The surface this antibody Fv covers is mostly helical, with small hydrophobic patches set among acidic side chains. It belongs to an integrase arm-type DNA-binding domain-containing protein from Escherichia coli. Nothing here was measured in a lab: both the structures and the effect of each change are computed predictions.

Target: MSITRRLLTTAAVQKAKPADKDYDLPDGHGLTLSVRTSGKKIWRFRYQRPNSTARTNITLGYYPAVTLAAARTVHDEYLGLLAQGVNPKKLEQEAAEQEKKAIDSLFINV

Starting Fv: VH: QVQLQQSGAELVKPGASVKLSCKASGYNFTYSTINWVRQRPEQGLEWIGWIYLQYSVTQYNEKFKGKATLTTDTSSSTAYMQLSRLTSEDSAVYFCARKERFSGLDYWGQGTLVTVSA VL: DIVMTQSPATLSVTPGDRVSLSCRASQSADQQLHWYQQKSHESPRLLIKYDSELESGIPSRFSGSGSGSDFTLSINSVEPEDVGVYYCQNYDYGRITFGAGTKLELK

Binder residues carry HC (heavy chain) or LC (light chain), and unlabelled residues are the target's. Numbering is sequential along each chain, with no antibody scheme applied.

The first mutant is LC Y91F + LC D92H, in CDR-L3. LC Tyr91 rests against Thr73, Asp76 and Glu77, while LC Asp92 sits close to Asp76. The pair likely makes a tighter binder than the start and becomes the running best. LC Phe91 keeps Thr73 and Glu77, LC His92 grazes Asp76, and the LC Gly94 backbone gains a hydrogen bond to Asp76, though HC Tyr31 loses one to Glu92. Relief of repulsion between the aspartates is plausible, but neither change is tested alone.

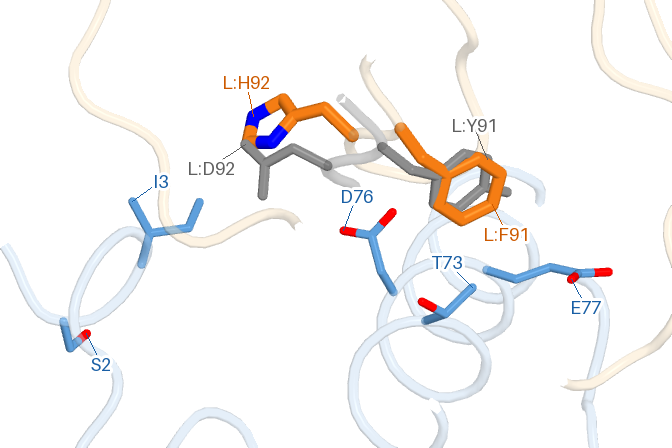
LC Y91F + LC D92H near Thr73, Asp76 and Glu77, with old side chains gray, new ones orange and target residues blue. Throughout, dashed lines are the polar contacts of just the one model drawn; only those that persist from model to model count as bonds in the text.

In HC Q54I + LC D30Y, the glutamine only brushes Gln98, and the aspartate forms a salt bridge with Arg6. Predicted binding increases, and both changes carry forward. HC Ile54 packs against Gln98, while LC Tyr30 lies along Arg5 and Arg6 and hydrogen-bonds to the Arg6 backbone. The added packing may outweigh the lost salt bridge.

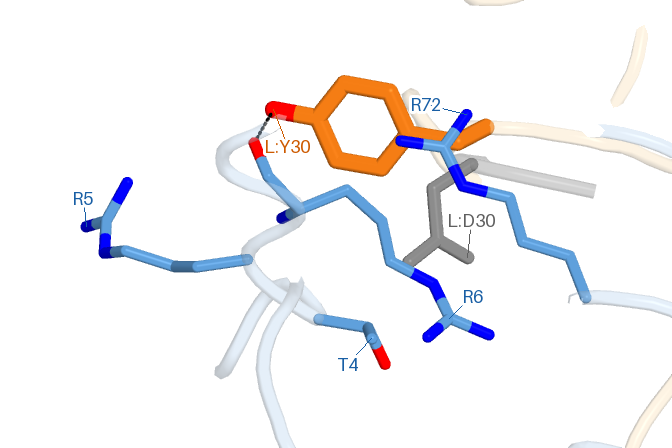
LC D30Y with Thr4, Arg5, Arg6 and Arg72.

HC F102R replaces a CDR-H3 ring that sits on Val66, Ala70 and Val74. It makes for a far worse predicted binder and is dropped. No reliable pose emerges, but a charged group probably suits this nonpolar patch poorly.

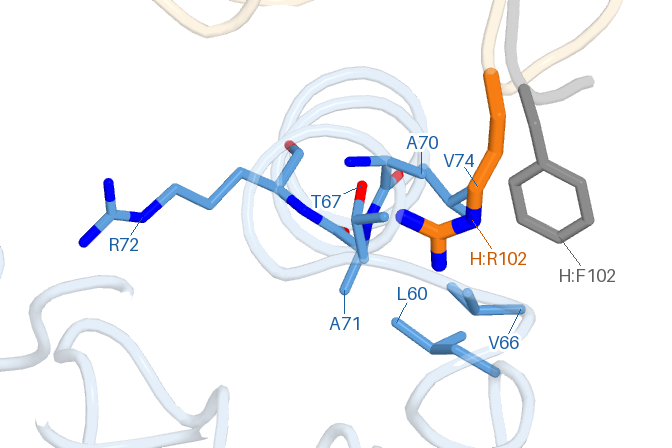
HC F102R laid onto the earlier design's pose, near Val66, Ala70 and Val74.

HC Y31R + HC F102R repeats that change and also replaces a tyrosine touching Glu92 and Ala95. Binding is likely far looser than for the running best. The placement is uncertain, and an arginine that might pair with Glu92 brings no apparent rescue.

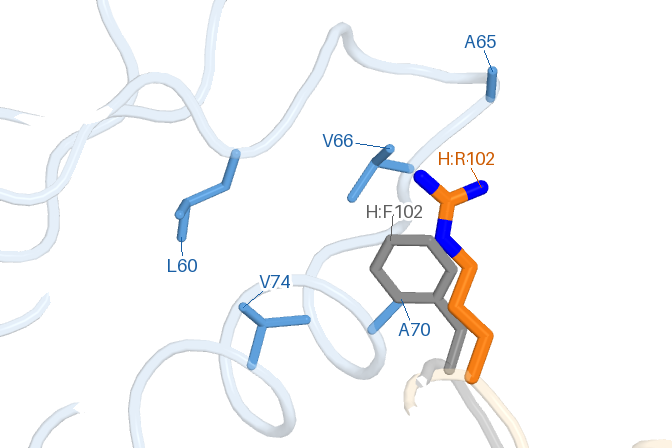
HC F102R with Leu60, Val66, Ala70 and Val74.

Next is HC R101H + LC Y50P. HC Arg101 touches Val74, hydrogen-bonds to Tyr78 and forms a salt bridge with Glu92, while LC Tyr50 covers Ala69 and Ala70. Predicted binding decreases, so neither is kept. HC His101 contacts Val74 and Tyr78 and bonds to Glu77, but the salt bridge is gone. LC Pro50 hardly reaches Ala69 and Thr73, and LC Phe91 loses its packing. Either change could be responsible.

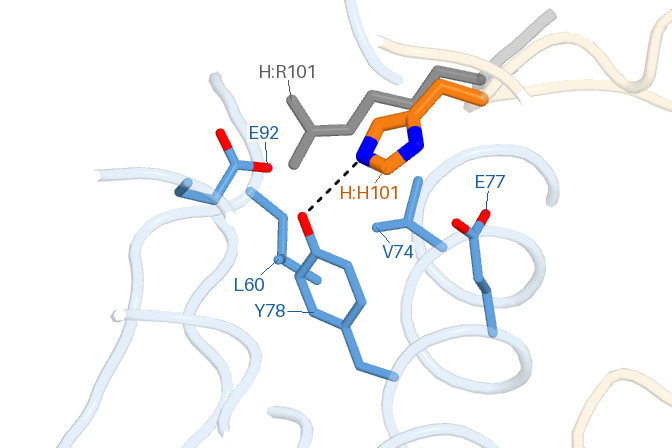
HC R101H among Val74, Glu77, Tyr78 and Glu92.

HC N28T + LC A29V alters two CDR1 residues with no stable target contact. It makes for a better predicted binder and becomes the running best. Neither new residue holds a contact either. Elsewhere, LC Tyr30 gains Arg72 and LC Gln31 gains Leu68, while the hydrogen bonds from HC Arg101 to Tyr78 and LC Gly94 to Asp76 disappear. A shift in loop shape is possible, but the contacts don't clearly explain the gain.

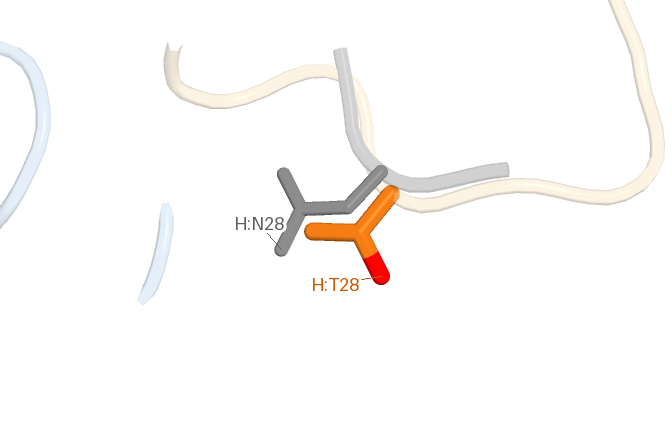
HC N28T, with no target residue close enough to draw.

In HC I54V + LC Y30R, the isoleucine touches Ala95 and Gln98, and the tyrosine touches Arg5, Arg6 and Arg72. The mutant is likely neither tighter nor looser, so the running best stays. HC Val54 loses steady contact, while LC Arg30 forms salt bridges with Asp27 and Asp76 and a hydrogen bond to His75. Lost packing and the nearby positive charge of Arg72 may cancel those gains.

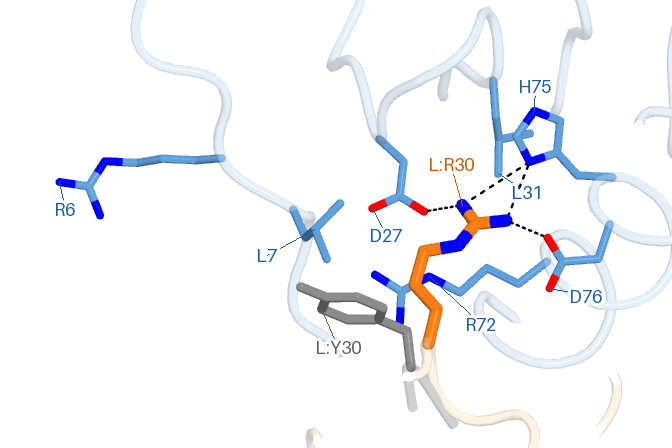
LC Y30R with Asp27, Arg72, His75 and Asp76.

HC F102R returns on the updated running best, where the ring still covers Val66, Ala70 and Val74. Predicted binding falls sharply. This time there is a pose: the arginine only skims the patch, and HC Lys99 loses its salt bridge to Glu77. That suggests the ring also steadies neighbouring contacts.

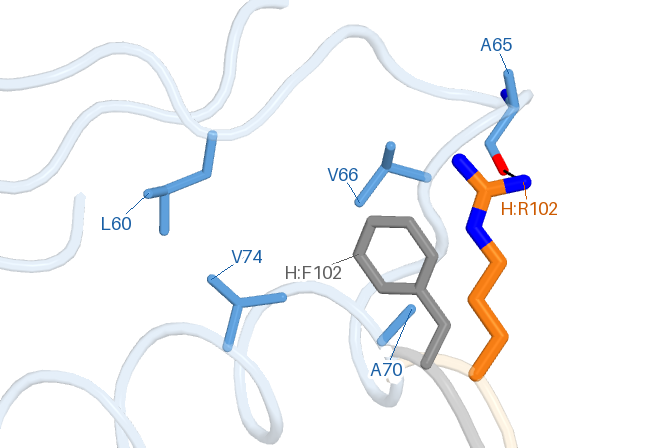
HC F102R beside Ala65, Val66, Ala70 and Val74.

HC T30Q + LC Y50A replaces a threonine against Ala95 and a tyrosine that now touches Ala69 and hydrogen-bonds to Thr73. The predicted result is a far worse binder, with no dependable pose. Losing the ring is a reasonable suspect, though the glutamine may contribute.

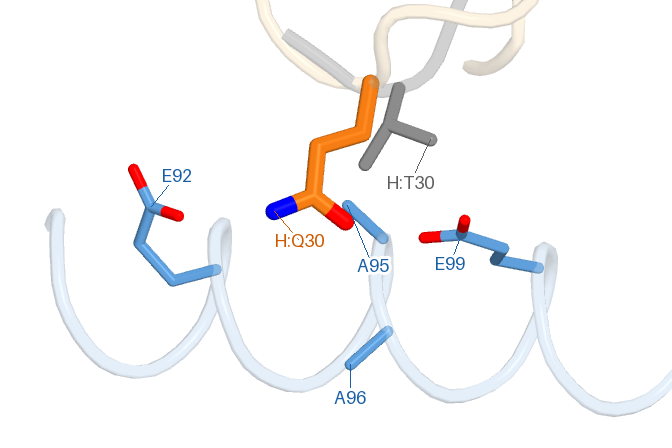
HC T30Q near Glu92, Ala95, Ala96 and Glu99.

LC Y50W changes that same CDR-L2 tyrosine, over Ala69 and Thr73, by itself. It likely tightens binding and joins the running best. LC Trp50 covers both Ala69 and Ala70 and still bonds to Thr73, and the hydrogen bonds from HC Arg101 to Tyr78 and LC Gly94 to Asp76 return. The small alanines probably leave room for a broad indole to lie against the helix.

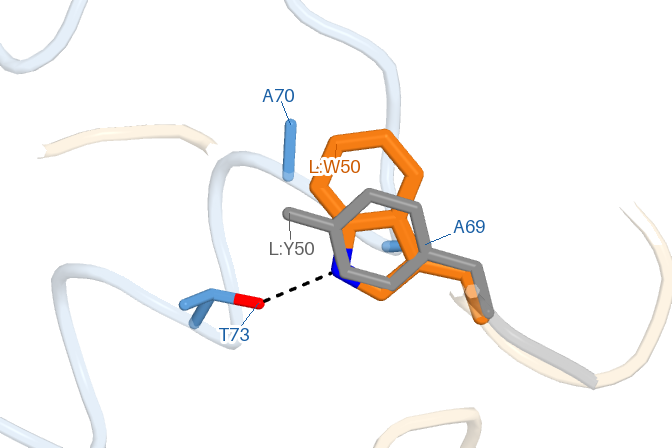
LC Y50W with Ala69, Ala70 and Thr73.

HC F102K + LC Q32R replaces the ring on the valine patch and a glutamine that touches Arg72 and hydrogen-bonds to Thr73 and the Ala69 backbone. Computed binding shows a large decrease, and the complex cannot be placed reliably. Lysine on a nonpolar surface and arginine beside Arg72 could both be costly.

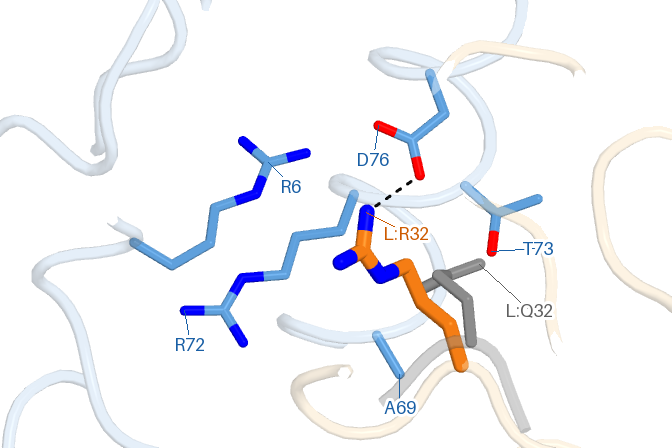
LC Q32R near Ala69, Arg72 and Thr73.

HC F102Y + LC F91Y adds a hydroxyl to two rings, the first on Val66, Ala70 and Val74, the second just brushing Thr73 and Asp76. It makes for an essentially unchanged binder in the prediction and is not kept. HC Tyr102 holds the patch and bonds to the Leu60 backbone, LC Tyr91 stays marginal, and HC Arg101 loses its bond to Tyr78. Retaining the aromatic packing seems to matter more than adding a hydroxyl.

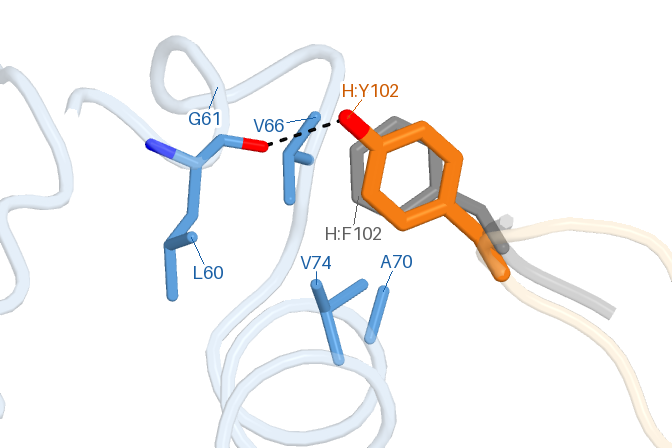
HC F102Y with Leu60, Val66, Ala70 and Val74.

HC Y55W replaces a CDR-H2 tyrosine that lies against Leu91, Glu94 and Ala95 and bonds to the backbones of Leu91 and Ala95. Binding is likely about as tight as before, so tyrosine stays. HC Trp55 instead meets Leu81, Val86, Lys90 and Leu91, apparently trading hydrogen bonds for hydrophobic contact.

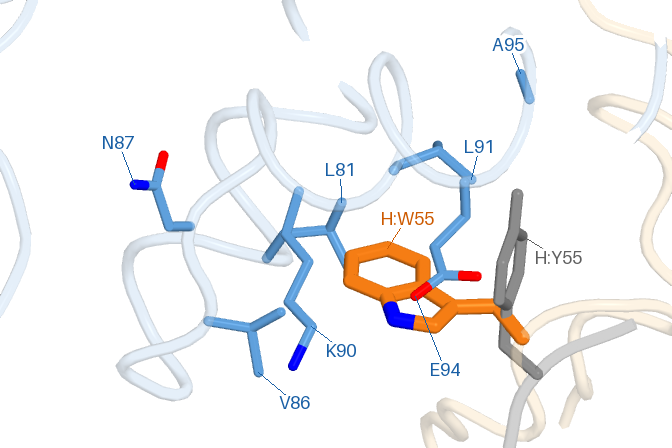
HC Y55W among Leu81, Val86, Lys90, Leu91 and Glu94.

In HC R101W + HC S103Q, the arginine engages Val74, Tyr78 and Glu92, while the serine scarcely reaches Thr73. Predicted binding drops steeply, leaving no trustworthy pose. Tryptophan cannot replace the salt bridge, and two bulkier residues may also crowd CDR-H3.

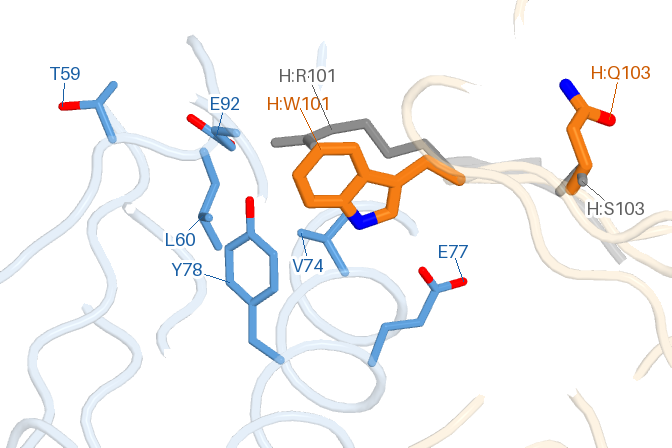
HC R101W + HC S103Q near Val74, Glu77, Tyr78 and Glu92.

HC R101I + LC Y93A removes the same arginine, along with a tyrosine that contacts Met1, Leu79 and Gly80 and bonds through its backbone to Asp76. It makes for a far worse predicted binder, again without a clear placement. Losing the charge pair, the ring's packing or both could account for it.

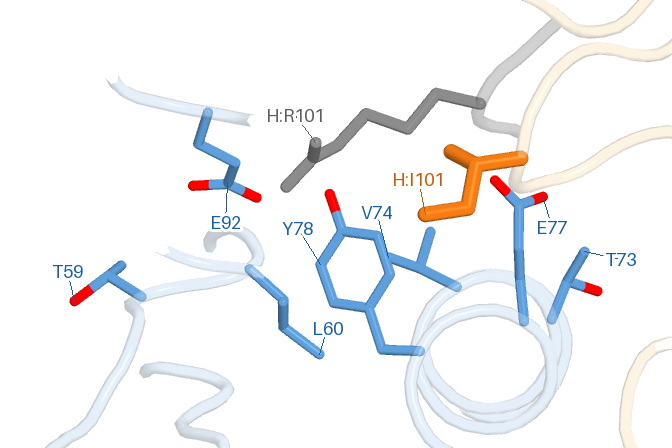
HC R101I laid onto the earlier design's pose, near Val74, Tyr78 and Glu92.

HC F102E + LC Y30W replaces the ring on Val66, Ala70 and Val74 and a tyrosine lying along Thr4, Arg5 and Arg6. It likely gives a far looser binder. There is no reliable pose to inspect. A carboxylate on the nonpolar patch would fit the earlier trouble with charge there, but the tryptophan's effect is not separated out.

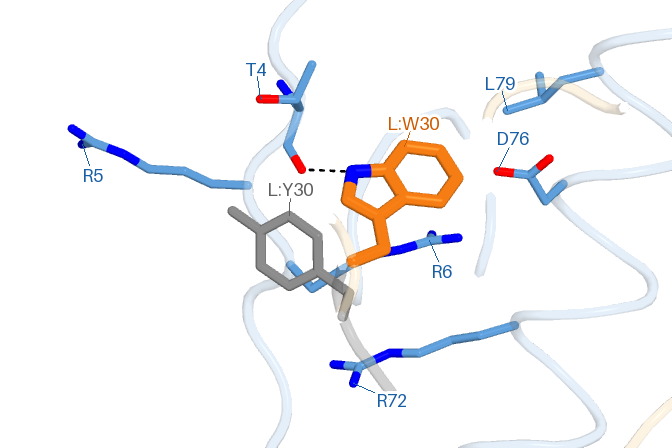
LC Y30W with Thr4, Arg5, Arg6 and Arg72.

HC T58S + LC G94T alters two residues that hydrogen-bond through their backbones, to Gln84 and Asp76 respectively. Predicted binding decreases greatly. HC Ser58 keeps its bond, whereas LC Thr94 gives up Asp76 and rests against Glu77. CDR-L1 also loses contacts with Arg5, Leu68 and Arg72, despite some added HC packing. A branched residue may distort a loop that suits glycine, though the pair leaves this unproven.

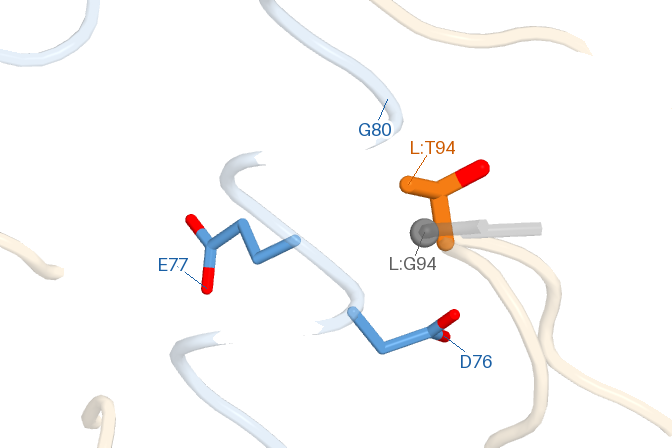
LC G94T near Asp76, Glu77 and Gly80.

The overall best carries HC N28T + HC Q54I + LC A29V + LC D30Y + LC Y50W + LC Y91F + LC D92H. It is predicted to bind far better than the start, with a confidently modelled interface.

Final Fv: VH: QVQLQQSGAELVKPGASVKLSCKASGYTFTYSTINWVRQRPEQGLEWIGWIYLIYSVTQYNEKFKGKATLTTDTSSSTAYMQLSRLTSEDSAVYFCARKERFSGLDYWGQGTLVTVSA VL: DIVMTQSPATLSVTPGDRVSLSCRASQSVYQQLHWYQQKSHESPRLLIKWDSELESGIPSRFSGSGSGSDFTLSINSVEPEDVGVYYCQNFHYGRITFGAGTKLELK

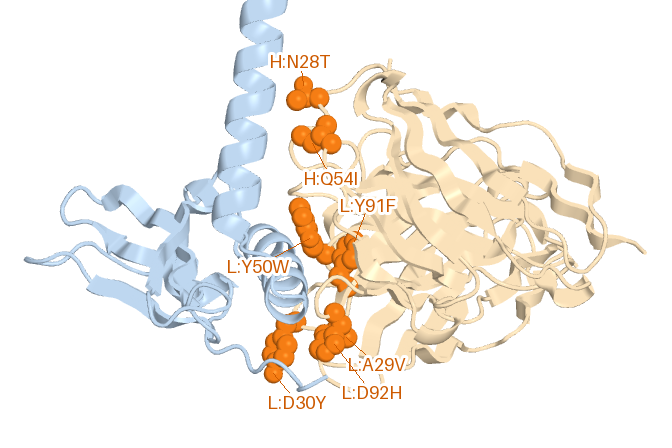
The final complex, with the target pale blue, the binder pale orange and side chains that differ from the start as orange spheres.

For this target, the predictions favor an aromatic ring at HC position 102 over Val66, Ala70 and Val74, and tryptophan at LC position 50 over Ala69 and Ala70. Beside those rings, they favor positive charges facing acids: HC Arg101 with Glu92 and HC Lys99 with Glu77, though the arginine is only changed in pairs and the lysine never is. Evidence from paired changes also supports LC Tyr30 along the target's N-terminal segment, LC Tyr93 against Leu79, and LC Gly94 with its backbone bonded to Asp76. HC position 55 accepts either tyrosine or tryptophan.

The clearest thing to avoid is charge at HC position 102. More tentatively, the predictions disfavor a small residue at LC position 50, an acid at LC position 92 next to Asp76, added bulk at LC position 94, and giving up HC Arg101.